# Editing a nanobody against dihydrofolate reductase

The target is dihydrofolate reductase from Verrucomicrobiota: MSFSLKAIAATSLDRVIGKDGDLPWRLPDDLKWFKKITSGHTIFMGRKTWDSLRRPLPNRRNVVLSRTMKAVEGMEVIRSLKELETIGLSGDVFVIGGGELYEQLLAQCGELYLTTVLRKVPDGDAFFPEYEHLFDSKEKLAETKDFILQRWVRKTLDS

Starting nanobody: QLQLVESGGGLVQPGGSLRLSCEASGFTVRYSVMGWYRQAPGKQRELVAFITDDGSTEYADSVKGRFTISRDNAKNTVYLQMNSLRPEDTAIYYCAKLSRFSDEIPEEAFNYWGKGTPVTVSS

Modelled complex:
């Protein structure tokens, strides 16, 4: 079974994606986009992101990378990235965080849904990797006074 | 790590007042939706008030006009001012934080809470 690896994230102007395991903003309109884009698909996350969620997001297959965590009802745990190929994934798979997982996988993502939050966060402790060089085109999906959401797309080109 | 520590509960006579405090650590109250729940003996837990990151407030009908939720962002603290207390307000009161992934504020999406502070309204 093949699947399409994608990423979805929100970052500040200075590429902050978190502080102390939480978001340094709340943007309900962006969260509506997150739900719209990921519903009906798989979401893939690291342990710290799961710890901030503590319950599976509904209407999505929830997969967590952790060497030690035990699975709970409504979610799945894999122990290594190789297991993505063995657990029967199909359709779209969205990496939803955290920073280490984005760093490891973003270069393999065919699409990135990125919200740029129109503020700086000087005390951030988790960062989104540099990304523009990985993609060939972008389109704006939404813009408000607080954020711009863009879909970045990789063409199938030789490197 | 995330922590919510409630205080200010106690015994008070009907018609009295109490101010509950919730000191948060491990996240920033300013960017969060924060709420107060209560659970009376033998009853289901109920959301009594919440305050959003932009400062908007909502109240359960049973407490409207008597309770006020507020916050102090500099102290990373949320308050519940409870006036005109009734015996029916007797409960354990819990401070709670909404899931960072919830675009709506349903009662079940609050995913962190503290140990609670007991409030007894009795003559």
């Amino acid at each position: 079974m093949s699947f399409s690896l994608k990423a979805i994230a929100a970052t500040s102007l200075d590429r902050v994606i978190g502080k102390d395991g939480d978001l340094p903003w709340r943007l309900p309109d962006d969260l509506k986009w997150f739900k719209k884009i990921t519903s009906g698909h798989t979401i893939f996350m690291g342990r710290k992101t799961w710890d901030s969620l503590r319950r599976p997001l509904p209407n999505r297959r929830n997969v967590v990378l952790s060497r030690t965590m035990k699975a709970v009802e409504g979610m799945e745990v894999i122990r290594s990235l190789k297991e993505l190929e063995t657990i029967g994934l199909s359709g779209d798979v969205f990496v939803i965080g955290g920073g280490e997982l984005y760093e490891q996988l973003l270069a393999q993502c065919g699409e990135l849904y990125l919200t740029t939050v129109l503020r700086k966060v000087p005390d951030g402790d988790a960062f989104f990797p540099e990304y523009e060089h990985l993609f060939d085109s972008k389109e704006k999906l939404a813009e408000t006074k607080d954020f711009i959401l863009q879909r970045w797309v990789r063409k199938t080109l030789d490197s | 790590q995330l922590q919510l520590v409630e205080s200010g509960g106690g015994l008070v006579q009907p018609g009295g007042s109490l101010r509950l405090s919730c000191e948060a650590s491990g996240f920033t109250v300013r960017y969060s939706v924060m709420g107060w729940y209560r659970q009376a003996p033998g009853k289901q837990r109920e959301l009594v008030a919440f305050i959003t990151d932009d400062g908007s407030t909502e109240y359960a009908d049973s407490v409207k006009g008597r309770f006020t939720i507020s916050r102090d962002n500099a102290k990373n603290t949320v308050y519940l001012q409870m006036n005109s207390l009734r015996p029916e307000d007797t409960a354990i009161y819990y401070c709670a934080k909404l899931s960072r992934f919830s675009d709506e504020i349903p009662e079940e999406a609050f995913n962190y809470w503290g140990k609670g502070t007991p409030v007894t309204v009795s003559s």

All structures and binding effects here are predicted, not measured, and may be mistaken.

## 1. Y31L + K97R + S99N + Y112T

Binder Y31 rests against target P24 and W25, K97 forms a salt bridge with target D22, and S99 grazes target L53. Binder Y112 contacts target R54 and hydrogen-bonds to the D51 backbone.

Predicted affinity decreases sharply, and the starting design remains the running best. No reliable pose emerges, perhaps because two aromatic contacts go at once.

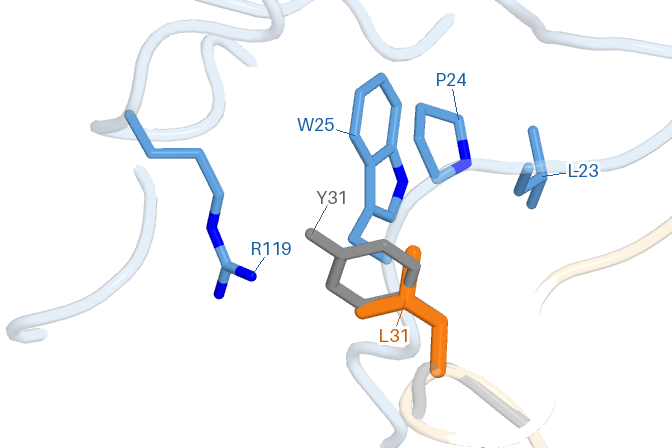
Y31L on the earlier pose near target P24 and W25, with the old side chain gray, the new orange and target residues blue. Here and below, any dashes link polar atoms that lie close in one sampled model; a bond that most other predictions lack is treated as absent in the text.

## 2. F27P + Y31V + S32K + S99F

Binder F27 lies against target D22, which S32 only brushes. Y31 meets target P24 and W25, and S99 skims target L53.

This candidate comes out far behind in the prediction, with no dependable placement. Losing two rings and adding a rigid proline may disturb CDR1, the first binding loop.

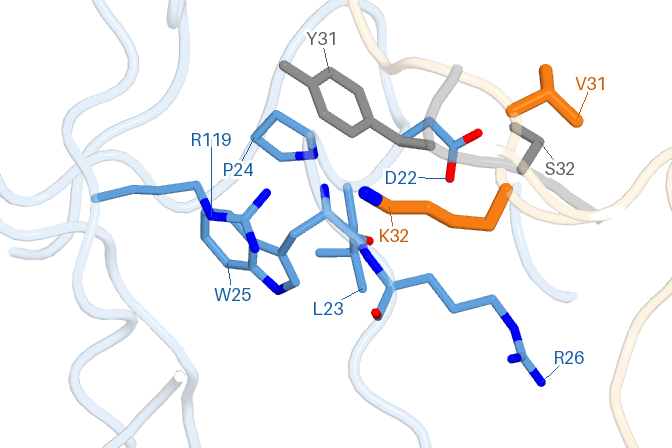
Y31V + S32K on the earlier pose, near target D22, P24 and W25.

## 3. R100W + Y112E

In CDR3, binder R100 touches target L23 and hydrogen-bonds to S52. Y112 engages target D51 and R54.

Predicted affinity is much lower, and the pose is uncertain. A rigid indole may not fit where flexible arginine does, or glutamate may poorly replace the tyrosine ring.

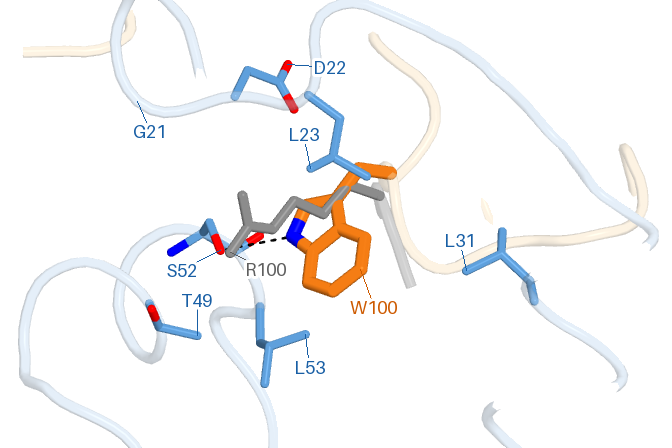
R100W near target L23 and S52.

## 4. V33D + D53W + R100H + F110D

Binder V33 and D53 both contact target R26, with D53 making a salt bridge. R100 meets target L23 and S52, while F110 grazes target R55.

Predicted affinity decreases steeply. Without a trustworthy pose the cause is unclear, though changing both of these R26 partners is a plausible cost.

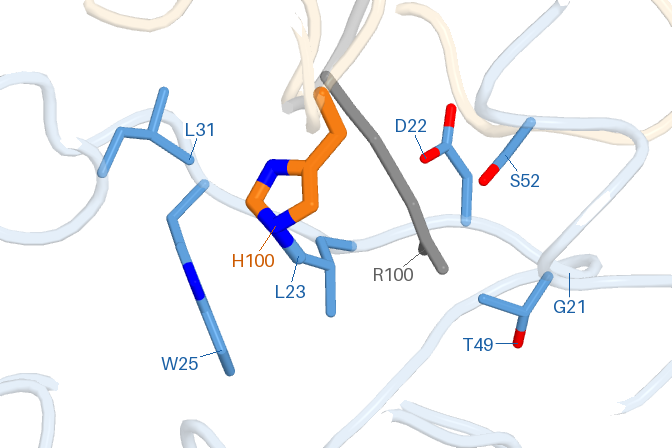
R100H near target L23 and S52.

## 5. S32N + D53N + S99N + P106L

Binder S32 brushes target D22, D53 pairs with target R26, and S99 skims target L53. P106 has no consistent partner.

Predicted affinity increases, and all four edits enter the running best. Binder N32 hydrogen-bonds to target D22, probably because asparagine reaches farther than serine. N53 trades the salt bridge for a hydrogen bond to the target R26 backbone, while N99 and L106 make little or no contact. Elsewhere, binder E104 gains a salt bridge with target K35, F101 leaves target I96, and Y112 loses its bond to target D51. The new polar contacts may explain the gain, but no edit can be credited alone.

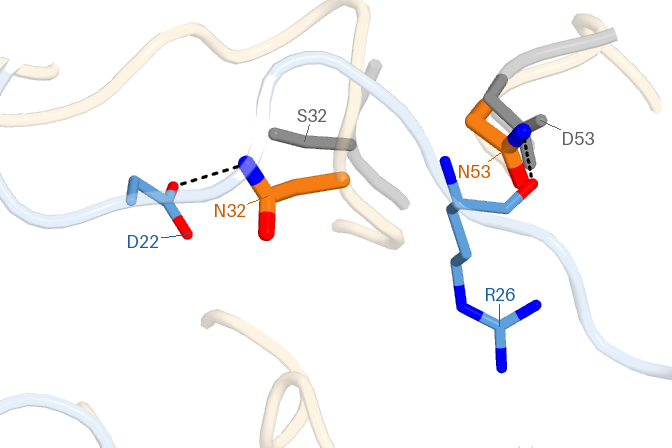
D53N + S32N with target D22 and R26.

## 6. E58N + S102D

Binder E58 makes no lasting contact, and S102 hydrogen-bonds through its backbone to target R26.

The candidate comes out behind in the prediction. Binder D102 keeps that bond and adds a salt bridge with target R55, while F101 regains target I96. These contacts do not explain the decline.

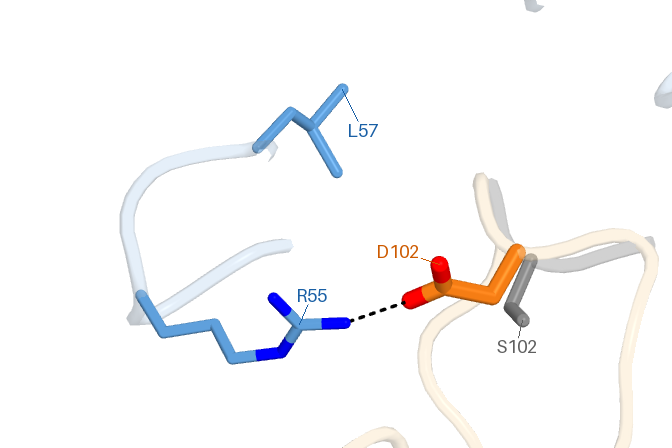
S102D with target R55 and L57.

## 7. S102D + Y112E

The backbone of binder S102 bonds to target R26, and Y112 leans on target R54.

Predicted affinity is lower. Binder D102 retains the backbone bond and F101 again reaches target I96, but E112 hardly meets R54. That arginine may prefer a broad ring to an opposite charge, although S102D could share the cost.

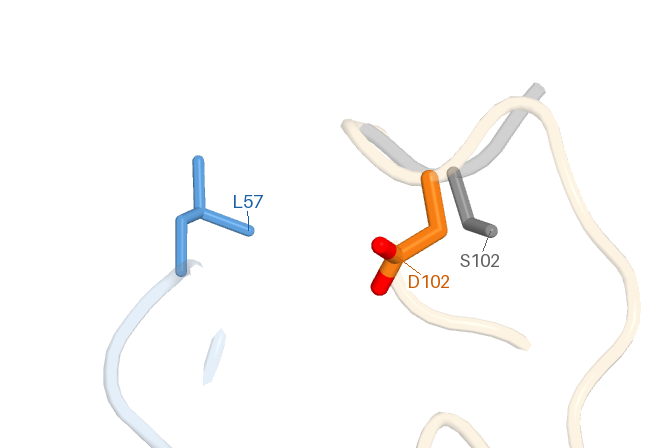
S102D beside target L57.

## 8. R100Q + N111W

Binder R100 contacts target L23 and S52, and N111 hydrogen-bonds to the target backbone at S52 and L53.

This pair comes out ahead in the prediction and joins the running best. Binder Q100 preserves the L23 contact and S52 hydrogen bond without a charge, while W111 bonds through its backbone to target R55. The binder's N-terminus also engages: Q1 touches target R54, and the L2 backbone bonds to target D51 and R54. In exchange, binder F101 loses target L57, and D103 loses target K32 and K35. The binder seems to settle differently, with the added backbone bonds perhaps outweighing those losses.

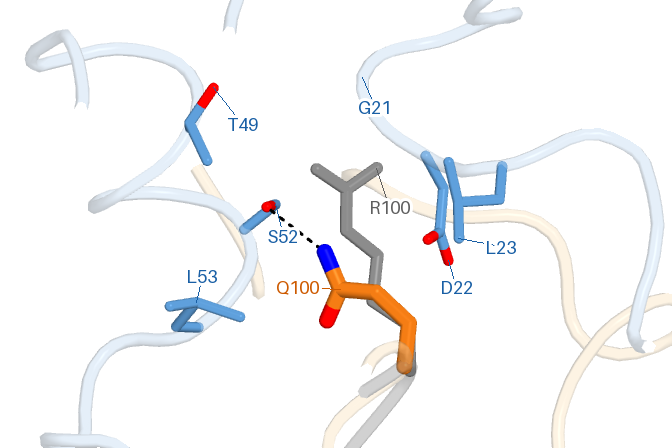
R100Q near target L23 and S52.

## 9. N53W + Q100F

Binder N53 sits against target R26, while Q100 touches target L23 and bonds to S52.

Predicted affinity is far lower, and no convincing pose appears. Phenylalanine cannot make glutamine's side-chain hydrogen bonds, and either new ring may crowd its site.

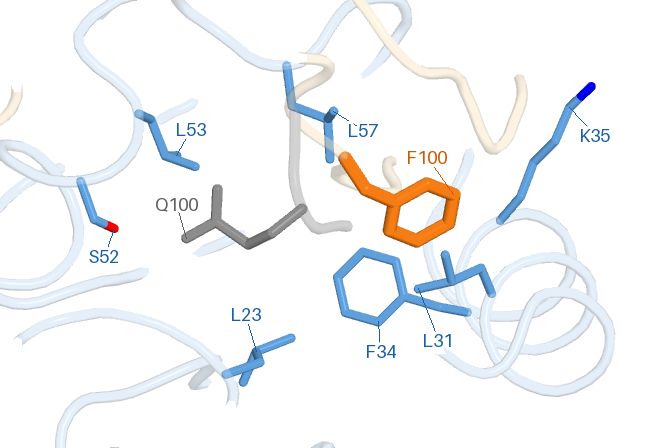
Q100F on the earlier pose, near target L23, S52 and L53.

## 10. G26Y + Q100F

Binder G26 lightly touches target D20 and G21, and Q100 engages target L23 and S52.

The prediction puts this candidate far behind, with its placement unresolved. Tryptophan, histidine and phenylalanine at binder position 100 all accompany large losses, suggesting that rings fit poorly there, though each comes with other edits.

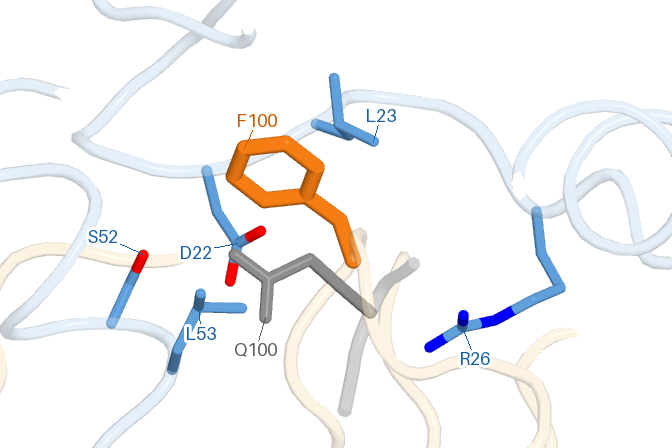
Q100F near target D22, L23 and S52.

## 11. N99S + S102D + A109S + W111N

Binder N99 now rests on target L57, and A109 skims target R55, P56 and P58. The backbones of S102 and W111 bond to target R26 and R55, respectively.

Predicted affinity decreases greatly. Binder D102 forms a salt bridge with target R55, N111 recovers its bonds to target S52 and L53, and F101 and D103 gain contacts. However, both new serines only graze the target, and the contacts gained by binder Q1 and L2 disappear. Losing those, along with the packing of N99, may outweigh the gains.

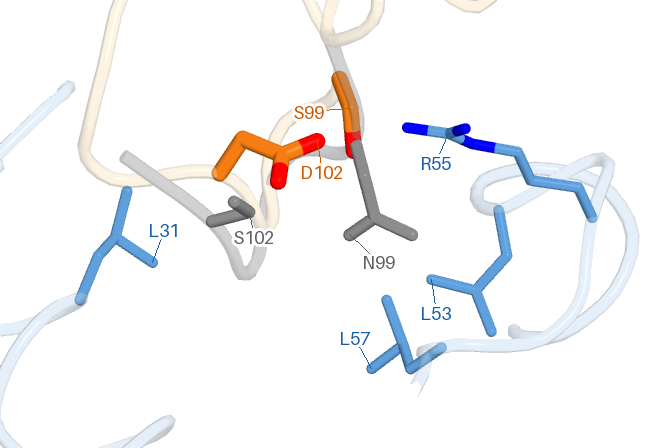
S102D + N99S near target L53, R55 and L57.

## 12. N53H + S102R + E104L + F110Y

Binder N53 and S102 meet target R26, E104 pairs with target K35, and F110 lies on target L57 and P58.

Predicted affinity is much lower, with no credible pose. Leucine cannot keep the salt bridge, and the new arginine may be repelled by target R26 and R55.

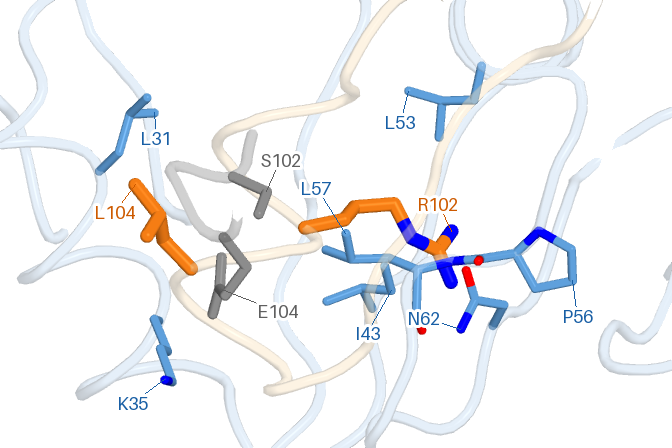
E104L + S102R on the earlier pose, near target L31, K35 and L57.

## 13. Y31F + S102R + D103N + Y112M

Binder Y31 touches target P24 and W25, and S102 bonds to target R26. D103 now forms a salt bridge with R26 and contacts target L31, while Y112 both leans on and hydrogen-bonds to target R54.

This set comes out far behind in the prediction and cannot be placed reliably. Adding a positive charge while removing a negative one probably suits the area around R26 poorly.

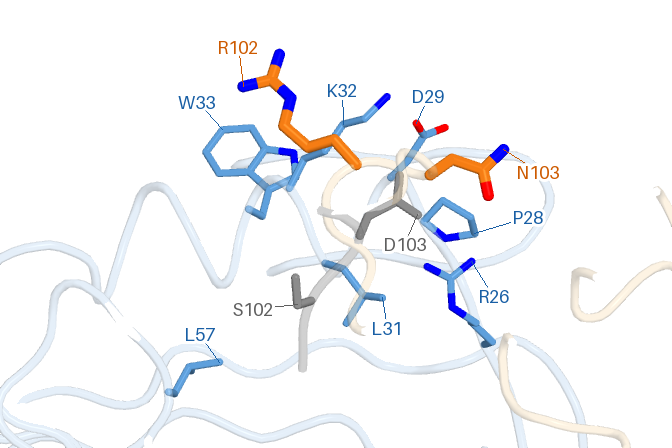
D103N + S102R on the earlier pose, near target R26, L31 and K32.

## 14. N32S + W111N

Binder N32 hydrogen-bonds to target D22, and the W111 backbone bonds to target R55. Both edits restore starting residues.

Predicted affinity decreases. Binder S32 only brushes D22, though K97 and Q100 pick up contacts there, and N111 again bonds to target S52 and L53. The binder's N-terminal contacts vanish as in candidate 11, suggesting that W111 supports them indirectly. Either reversion could account for the decline.

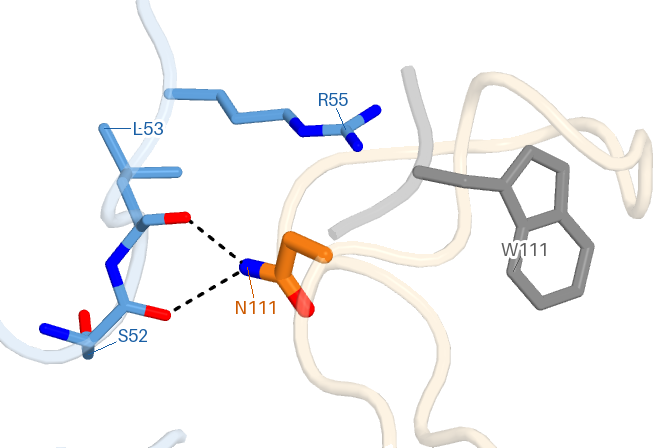
W111N with target S52, L53 and R55.

## 15. D103V + A109W

Binder D103 pairs with target R26 and touches L31, while A109 grazes target R55, P56 and P58.

Predicted affinity is far lower, and the pose is in doubt. Valine cannot form the salt bridge, and tryptophan may be too large for alanine's place.

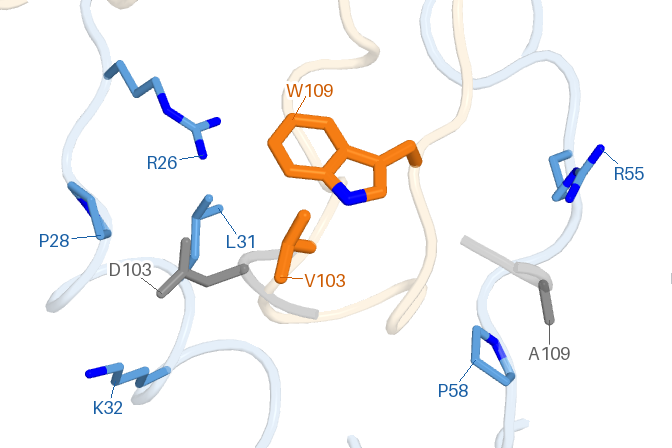
D103V + A109W near target R26, L31, R55 and P58.

## What the predictions favor

Candidate 8 is the overall best, carrying S32N + D53N + S99N + R100Q + P106L + N111W. Its predicted affinity is far higher than the starting design's, and its interface is modelled with moderate confidence.

Final nanobody: QLQLVESGGGLVQPGGSLRLSCEASGFTVRYNVMGWYRQAPGKQRELVAFITNDGSTEYADSVKGRFTISRDNAKNTVYLQMNSLRPEDTAIYYCAKLNQFSDEILEEAFWYWGKGTPVTVSS

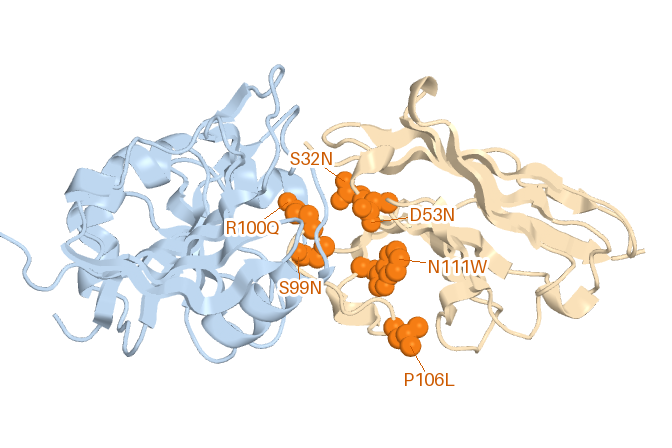
The final complex, with the target pale blue, the binder pale orange and side chains changed from the start as orange spheres.

CDR3 carries most of the modelled interface. Aromatic binder residues cover nonpolar surfaces: F101 at target F34, T49, L53 and I96, F110 at target L57 and P58, and, from CDR1, Y31 at target P24 and W25. Binder Y112 and the N-terminus hold target R54.

The predictions favor neutral amides at binder positions 32, 53 and 100, facing target D22, R26 and S52, along with tryptophan at 111. They also favor keeping serine at 102 and acids at 103 and 104, opposite target R26 and K35. They disfavor designs with rings at 53 or 100, either charge at 102, or replacements for Y31 or Y112. Because every candidate combines edits, these preferences remain inferences.